The target is a (2Fe-2S) ferredoxin domain-containing protein from Cryosericum: MKSLYICMGSACHLKSAQSILDVFRRKIQEHQLEDVVELKGSFCLGMCAEAVPVKVNDTIVHGITVENASEMFDREVMPLIRGA

The starting binder is a nanobody, numbered sequentially along its chain: QVQLVESGGGLVQAGGSLRLSCTASGYTVEDNPSAWYRQAPGKERELVAAISEDDEPEYADSVKGRFTISRDNTKNTVSLQMDSLKPEDTAVYYCNAILNSRRPLGIEQFWGQGTQVTVSS

Co-folded model of the target and the binder:
């Protein structure tokens, strides 16, 4: 079981983090990953001008925005969920 | 019903200390991340300190080395020890928690009502 964290700590990222969470929730359901990965919110000290930090176990994925969340899940996040 | 209640605020001289407490009900602090935010007059609310479900703390640069976040699972509280206080630490301090649930998947934030901290020069 791997943990997928979405940073919800910054006030400027709160709306973006919620939207990304909704996209990731849908992706997990579509790929039947409910028993492989656990989606969680977390706190982090993020800057207000950047994309939302996302982490799979100890690996940080940078550059995730509302606009690219679906693509980034497939391209960057999914390999970390399924990989060794 | 989830509730977070802050206490421990007050008036203190610069260089002094205060300990804030956040008492949780309706959930267990042990299993969930918690944080302290603050909001000074005319400013945006900002994250000051956070503690993960694995007891890993994180701090804003402005408070590193002066503030310490901790968790007491037996009292179901999260605390913020604030040392070497400065006038710029004057703010309303808010406790926040993220409640993560797996089945059904739920991720929710909850806020306390806030406690005033005033640091005089």
């Amino acid at each position: 079981m791997k943990s997928l964290y979405i940073c919800m700590g910054s006030a400027c990222h709160l709306k973006s983090a919620q939207s990304i969470l909704d996209v990731f929730r849908r992706k997990i359901q579509e790929h039947q990953l409910e028993d492989v990965v656990e989606l969680k919110g977390s706190f982090c000290l993020g800057m207000c001008a950047e994309a939302v930090p996302v982490k799979v176990n100890d690996t940080i994925v940078h550059g995730i925005t509302v606009e690219n969340a679906s693509e980034m899940f497939d391209r960057e996040v999914m390999p970390l969920i399924r990989g060794a | 019903q989830v509730q977070l209640v802050e206490s421990g605020g007050g008036l203190v001289q610069a260089g002094g200390s205060l300990r804030l407490s956040c008492t949780a009900s309706g959930y267990t602090v042990e299993d969930n991340p918690s944080a302290w935010y603050r909001q000074a007059p005319g400013k945006e609310r900002e994250l000051v300190a956070a503690i993960s479900e694995d007891d890993e703390p994180e701090y804003a640069d402005s408070v590193k080395g002066r503030f310490t976040i901790s968790r007491d699972n037996t009292k179901n509280t999260v605390s913020l020890q604030m040392d070497s206080l400065k006038p710029e630490d004057t703010a309303v301090y808010y406790c926040n928690a993220i409640l993560n649930s797996r089945r059904p998947l739920g991720i929710e934030q909850f806020w306390g009502q806030g406690t005033q901290v005033t640091v005089s020069s």

The site centres on the target's Leu39–Ser42 strand and the following loop, which carries Phe43 and Leu45. The binder's CDR1, CDR2 and framework gather around Phe43, while CDR3 follows the strand and reaches the target's Met8, Leu21 and Arg25. Nothing here is measured: the structures are computed, and every binding outcome is inferred from them.

What happens with threonine in place of both Ser34 and Ile98 in the binder? Ser34 grazes target Phe43, and Ile98 covers Gly41 through Phe43. The pair is predicted to diminish binding. Thr98 loses touch with target Ser42, perhaps because it is too small.

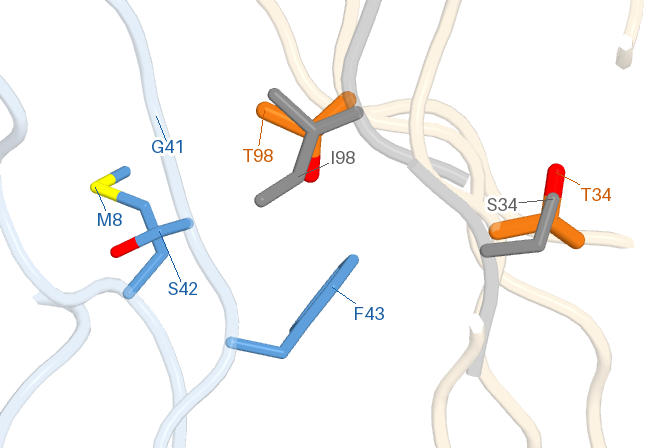
Threonine in place of Ile98 and Ser34, with old side chains gray, new ones orange, and target Met8 and Gly41–Phe43 blue. In every panel, a dashed line is a polar contact in that particular model; the discussion ignores those that don't recur across predictions.

What about tryptophan in place of Glu58, leucine in place of Asn100 and tyrosine in place of Arg103? The originals respectively touch target Leu45, hydrogen-bond to Gly41 and pair with Asp35. This round is expected to reduce affinity. Leu100 finds hydrophobic partners, but the binder shifts and both polar links vanish, a plausible cost.

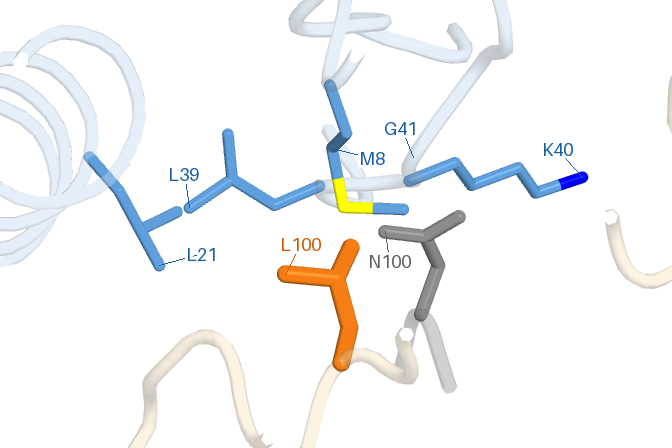
Leucine in place of Asn100 near target Met8, Leu21 and Leu39–Gly41, with the old binder laid onto the new pose.

How does the binder fare with phenylalanine in place of Pro33, methionine in place of Tyr59 and serine in place of Ile98? Pro33 and Ile98 meet target Phe43, while Tyr59 skims Leu45. The changes are predicted to diminish binding sharply. No reliable complex emerges, so disrupted packing around Phe43 is only a guess.

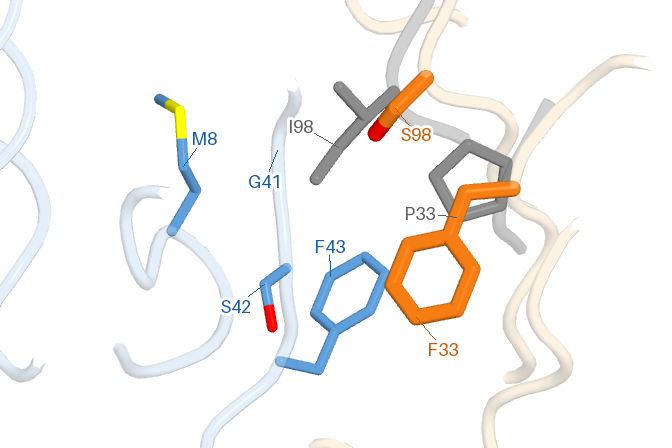
Serine in place of Ile98 and phenylalanine in place of Pro33, near target Gly41–Phe43.

And threonine in place of Pro33, tyrosine in place of Asn100 and serine in place of Ile107? Pro33 contacts target Phe43, Asn100 the strand, and Ile107 a patch of Met8, Leu21, Leu39 and Lys40. Expected affinity is greatly reduced. The binder cannot be placed with confidence, though serine seems poorly suited to that largely greasy patch.

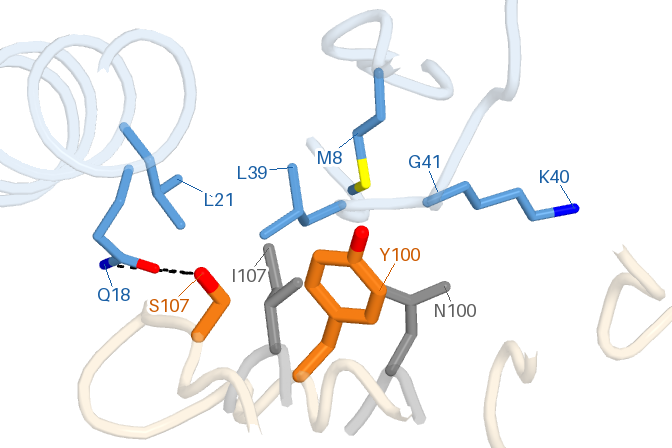
Serine in place of Ile107 and tyrosine in place of Asn100, near target Met8, Leu21 and Leu39.

What comes of isoleucine in place of Ala50, beside target Phe43, and threonine in place of Ile107, on that same patch? Together they are predicted to diminish binding. Ile50 adds target Cys44 and Leu45, and Thr107 hydrogen-bonds to Gly41, but of the patch it keeps only Leu21. Lost hydrophobic contact may outweigh the gains.

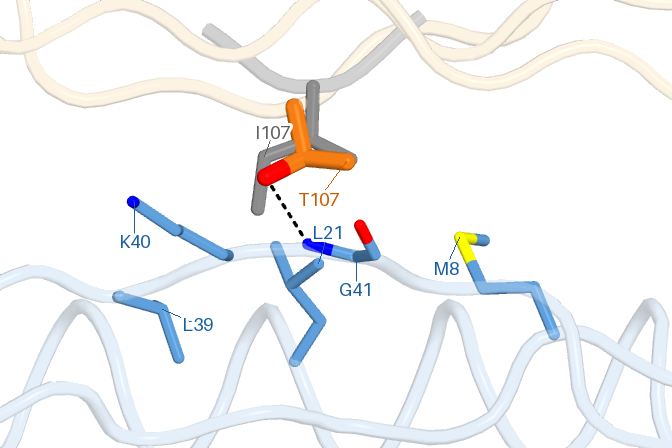
Threonine in place of Ile107, near target Met8, Leu21 and Leu39–Gly41.

What if the binder has lysine in place of Ala35 and valine in place of Glu58? These positions touch target Phe43 and Leu45, respectively. The round is expected to reduce affinity severely. No dependable arrangement is found, but burying a charge beside Phe43 would probably be costly.

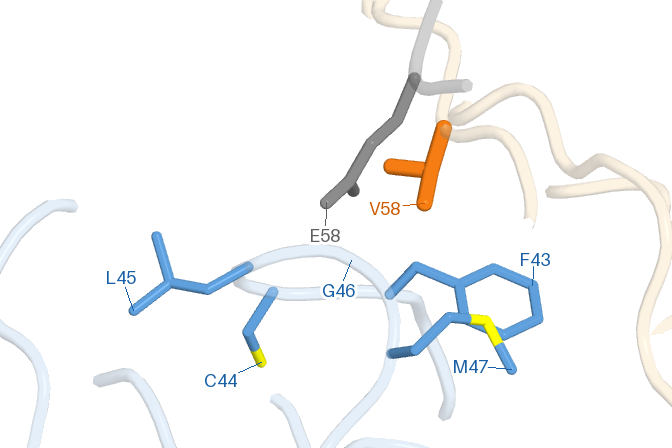
Valine in place of Glu58, near target Phe43, Cys44 and Leu45.

How about aspartate in place of Glu53, which pairs with target Lys40, and leucine in place of Ile98, over Gly41 through Phe43? Predicted binding is about the same. Asp53 keeps the salt bridge and adds target Tyr5, while Leu98 reaches Met8. Binder Asn100 loses its hydrogen bond, possibly offsetting this, and neither change is kept.

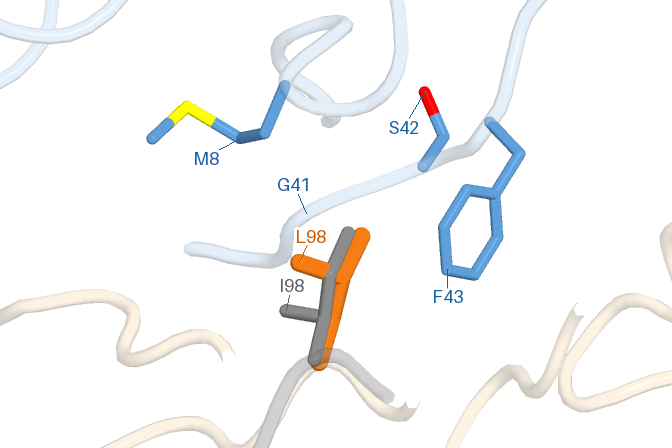
Leucine in place of Ile98, near target Met8 and Gly41–Phe43.

What follows from glutamate in place of Ala35, arginine in place of Tyr59 and proline in place of Ile98? Ala35 and Ile98 flank target Phe43, and Tyr59 brushes Leu45. This combination is predicted to diminish binding greatly. There is no trustworthy complex to inspect, but a buried charge or a proline-distorted backbone could be responsible.

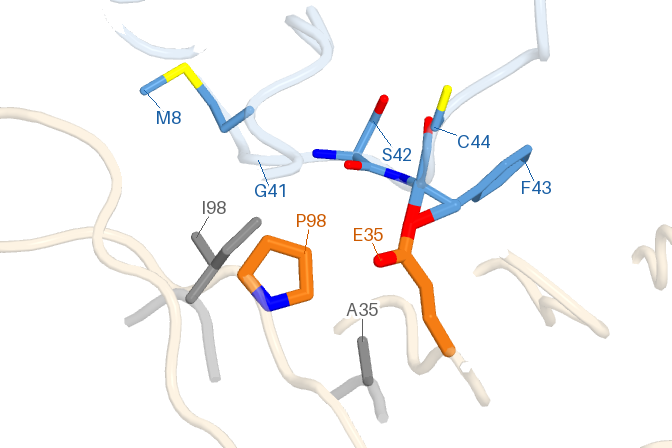
Proline in place of Ile98 and glutamate in place of Ala35, near target Gly41–Cys44.

What do methionine in place of Ala35 and tyrosine in place of Leu105 do? Ala35 borders target Phe43, while Leu105 rests against Arg25 and Leu39. They are expected to reduce affinity. Both keep their partners, but binder Tyr37, Asn96 and Ile98 lose Phe43, suggesting that methionine crowds them away.

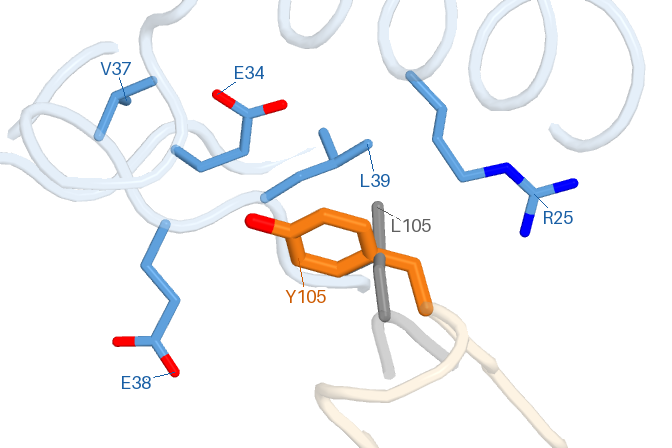
Tyrosine in place of Leu105, near target Arg25 and Leu39.

What about phenylalanine in place of Glu53, histidine in place of Glu58 and leucine in place of Ile107? The originals meet target Lys40, Leu45 and the Leu21 patch, respectively. Predicted binding is diminished. Leu107 still covers the patch, so likelier causes are the lost salt bridge to Lys40 and binder Asn100's lost hold on the strand.

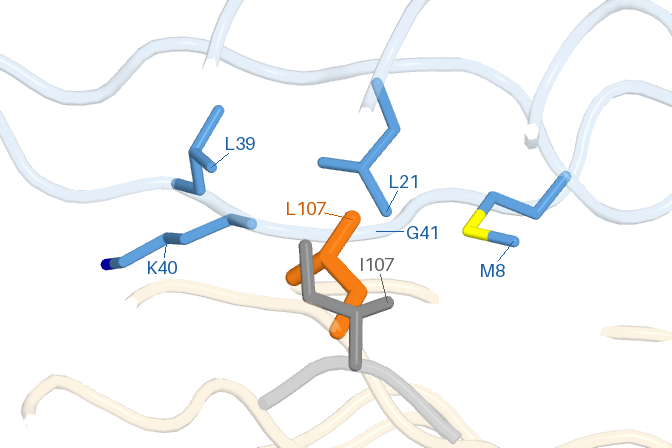
Leucine in place of Ile107, near target Met8, Leu21 and Leu39–Gly41.

How does glutamine in place of Glu58, beside target Leu45, combine with leucine in place of Ile98, over Gly41 through Phe43? Expected affinity holds roughly steady. Gln58 hydrogen-bonds to the target's Phe43 backbone and Leu98 adds Met8, perhaps balanced by binder Arg103 losing its salt bridge.

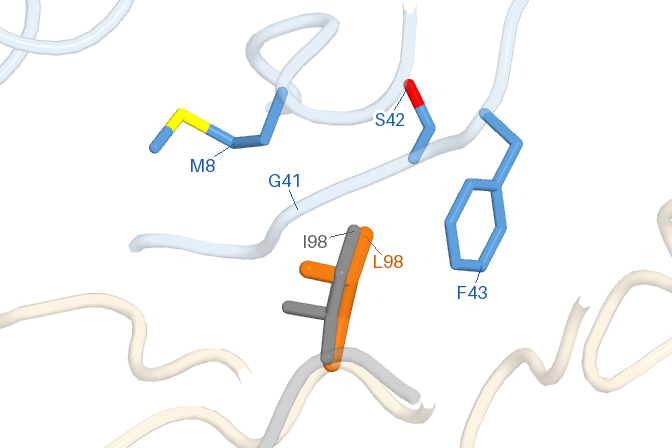
Leucine in place of Ile98, beside target Met8 and Gly41–Phe43.

And threonine in place of Glu58, next to target Leu45, with valine in place of Ile107, on the Leu21 patch? Binding is predicted to stay much the same. Both smaller residues retain their partners, which may be why.

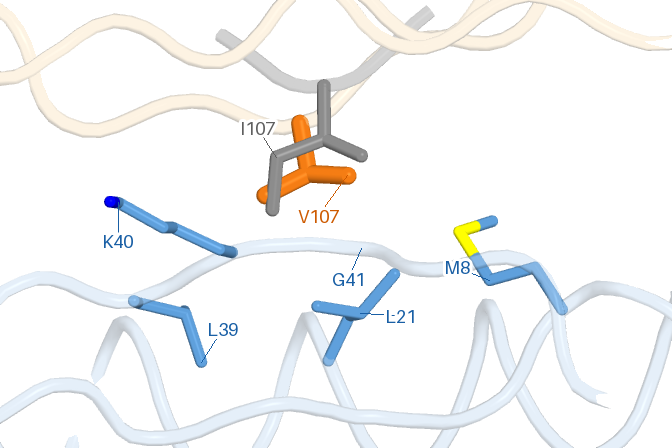
Valine in place of Ile107, near target Met8, Leu21 and Leu39.

What results from histidine in place of Pro33, threonine in place of Ala50 and serine in place of Asn100? The first two touch target Phe43, and Asn100 hydrogen-bonds to Gly41. The trio is expected to reduce affinity. Ser100 bonds to the target's Leu39 backbone instead. His33 and Thr50 still meet Phe43, but may be too polar or bulky there.

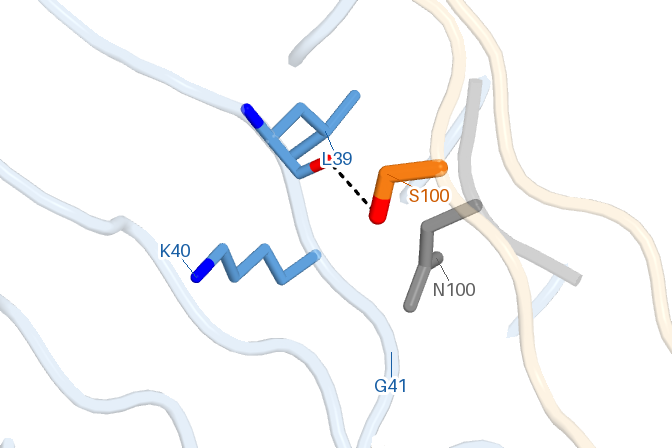
Serine in place of Asn100, near target Leu39–Gly41.

With the starting binder still the best design so far, what about leucine in place of Ile98 and serine in place of Asn100? Between them, the originals span target Lys40 through Phe43. This pair is predicted to boost binding and is carried forward. Leu98 adds target Met8, and Ser100 hydrogen-bonds to the Leu39 backbone. Neither brings a gain in its earlier combinations, so they may complement each other along the strand.

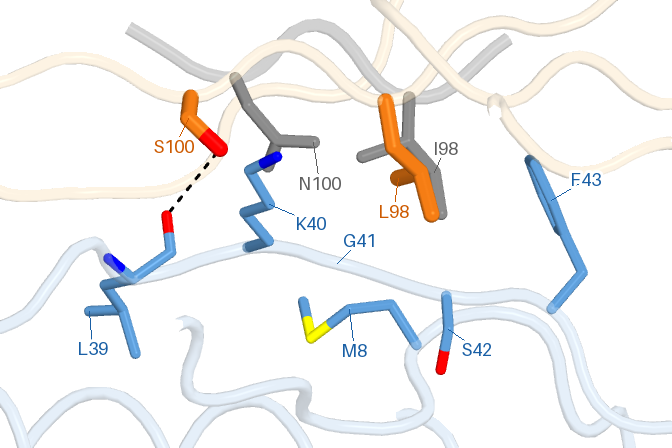
Leucine in place of Ile98 and serine in place of Asn100, near target Met8 and Leu39–Phe43.

How does this design respond to valine in place of both Asn32 and Ile107? Asn32 has no lasting contact, while Ile107 now touches target Leu21 and Leu39 through Gly41. The changes are expected to enhance affinity, and both stay. Val107 also reaches target Met8, perhaps fitting the remodelled loop better. Val32 remains out of contact, though an indirect effect is possible.

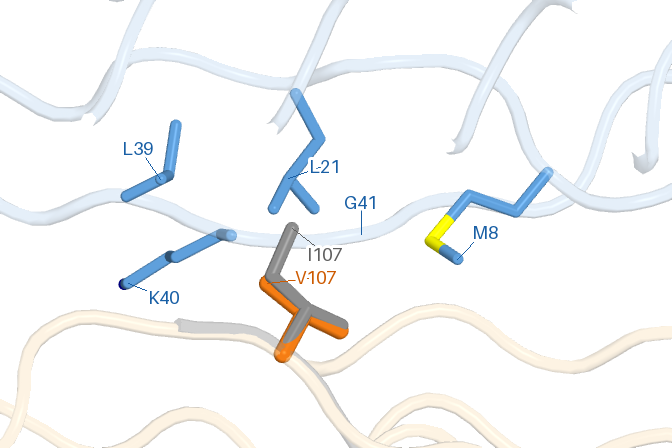
Valine in place of Ile107, beside target Met8, Leu21 and Leu39–Gly41.

What happens with aspartate in place of Glu53, methionine in place of Glu58 and valine in place of Leu99? Glu53 engages target Tyr5 and Lys40, Glu58 touches Leu45, and Leu99 has no regular partner. The round is predicted to boost binding, giving a new best design so far. Asp53 preserves the polar links, Val99 stays clear, and Met58 spreads across target Phe43, Cys44 and Leu45. That wider hydrophobic contact may help, although no change is tested alone.

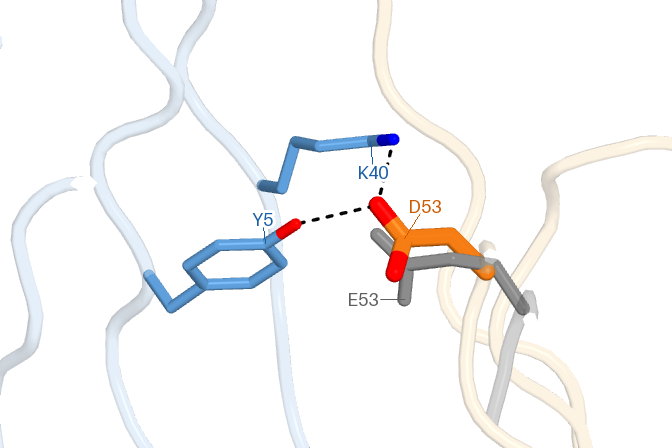
Aspartate in place of Glu53, near target Tyr5 and Lys40.

What about arginine in place of both Glu56 and Gly106? Glu56 lacks a consistent contact, and Gly106 only skims target Leu21 and Leu39. Expected affinity is essentially unchanged, so neither is kept. Arg56 forms a salt bridge with target Asp58, possibly too exposed to matter, while Arg106 grazes Arg25.

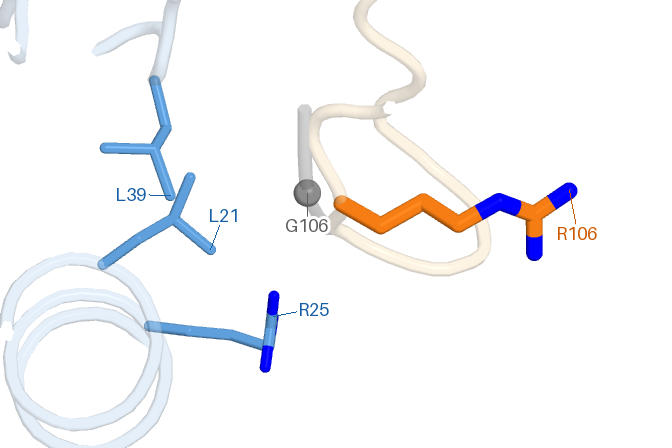
Arginine in place of Gly106, near target Leu21, Arg25 and Leu39.

And serine in place of Thr28 with arginine in place of Glu56? Neither original holds a contact with the target. Predicted binding stays about level. The replacements make no lasting contact either, so the earlier Arg56 salt bridge looks unreliable.

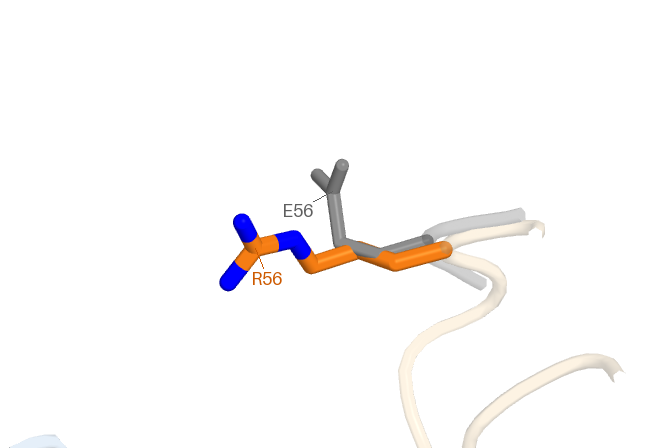
Arginine in place of Glu56, with no target residue close enough to draw.

The best design overall carries Val32, Asp53, Met58, Leu98, Val99, Ser100 and Val107. Together these are expected to enhance affinity greatly over the start, though the modelled interface is only moderately confident.

Its sequence is: QVQLVESGGGLVQAGGSLRLSCTASGYTVEDVPSAWYRQAPGKERELVAAISDDDEPMYADSVKGRFTISRDNTKNTVSLQMDSLKPEDTAVYYCNALVSSRRPLGVEQFWGQGTQVTVSS

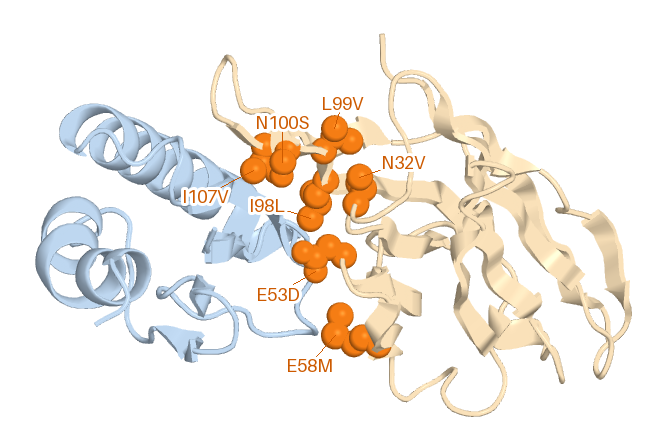
The whole final complex, with the target pale blue, the binder pale orange and side chains that differ from the start as orange spheres.

The predictions favor a snug, uncharged pocket for target Phe43, built from binder Pro33, Ala35, Tyr37, Leu47, Ala50, Asn96 and Leu98, with Met58 extending it to target Leu45. Along the target's strand, they favor binder Leu98 together with a small hydrogen-bonding serine at 100. Aliphatic residues at binder 105 and 107 cover the surface around target Leu39, and an acidic residue at binder 53 meets target Lys40 and Tyr5.

Since the changes always come in groups, the warnings are tentative. The predictions argue against charge or bulk at binder position 35, larger residues at 33 and 50, proline at 98, and small polar side chains at 98 or 107, where this target appears to want hydrophobic contact.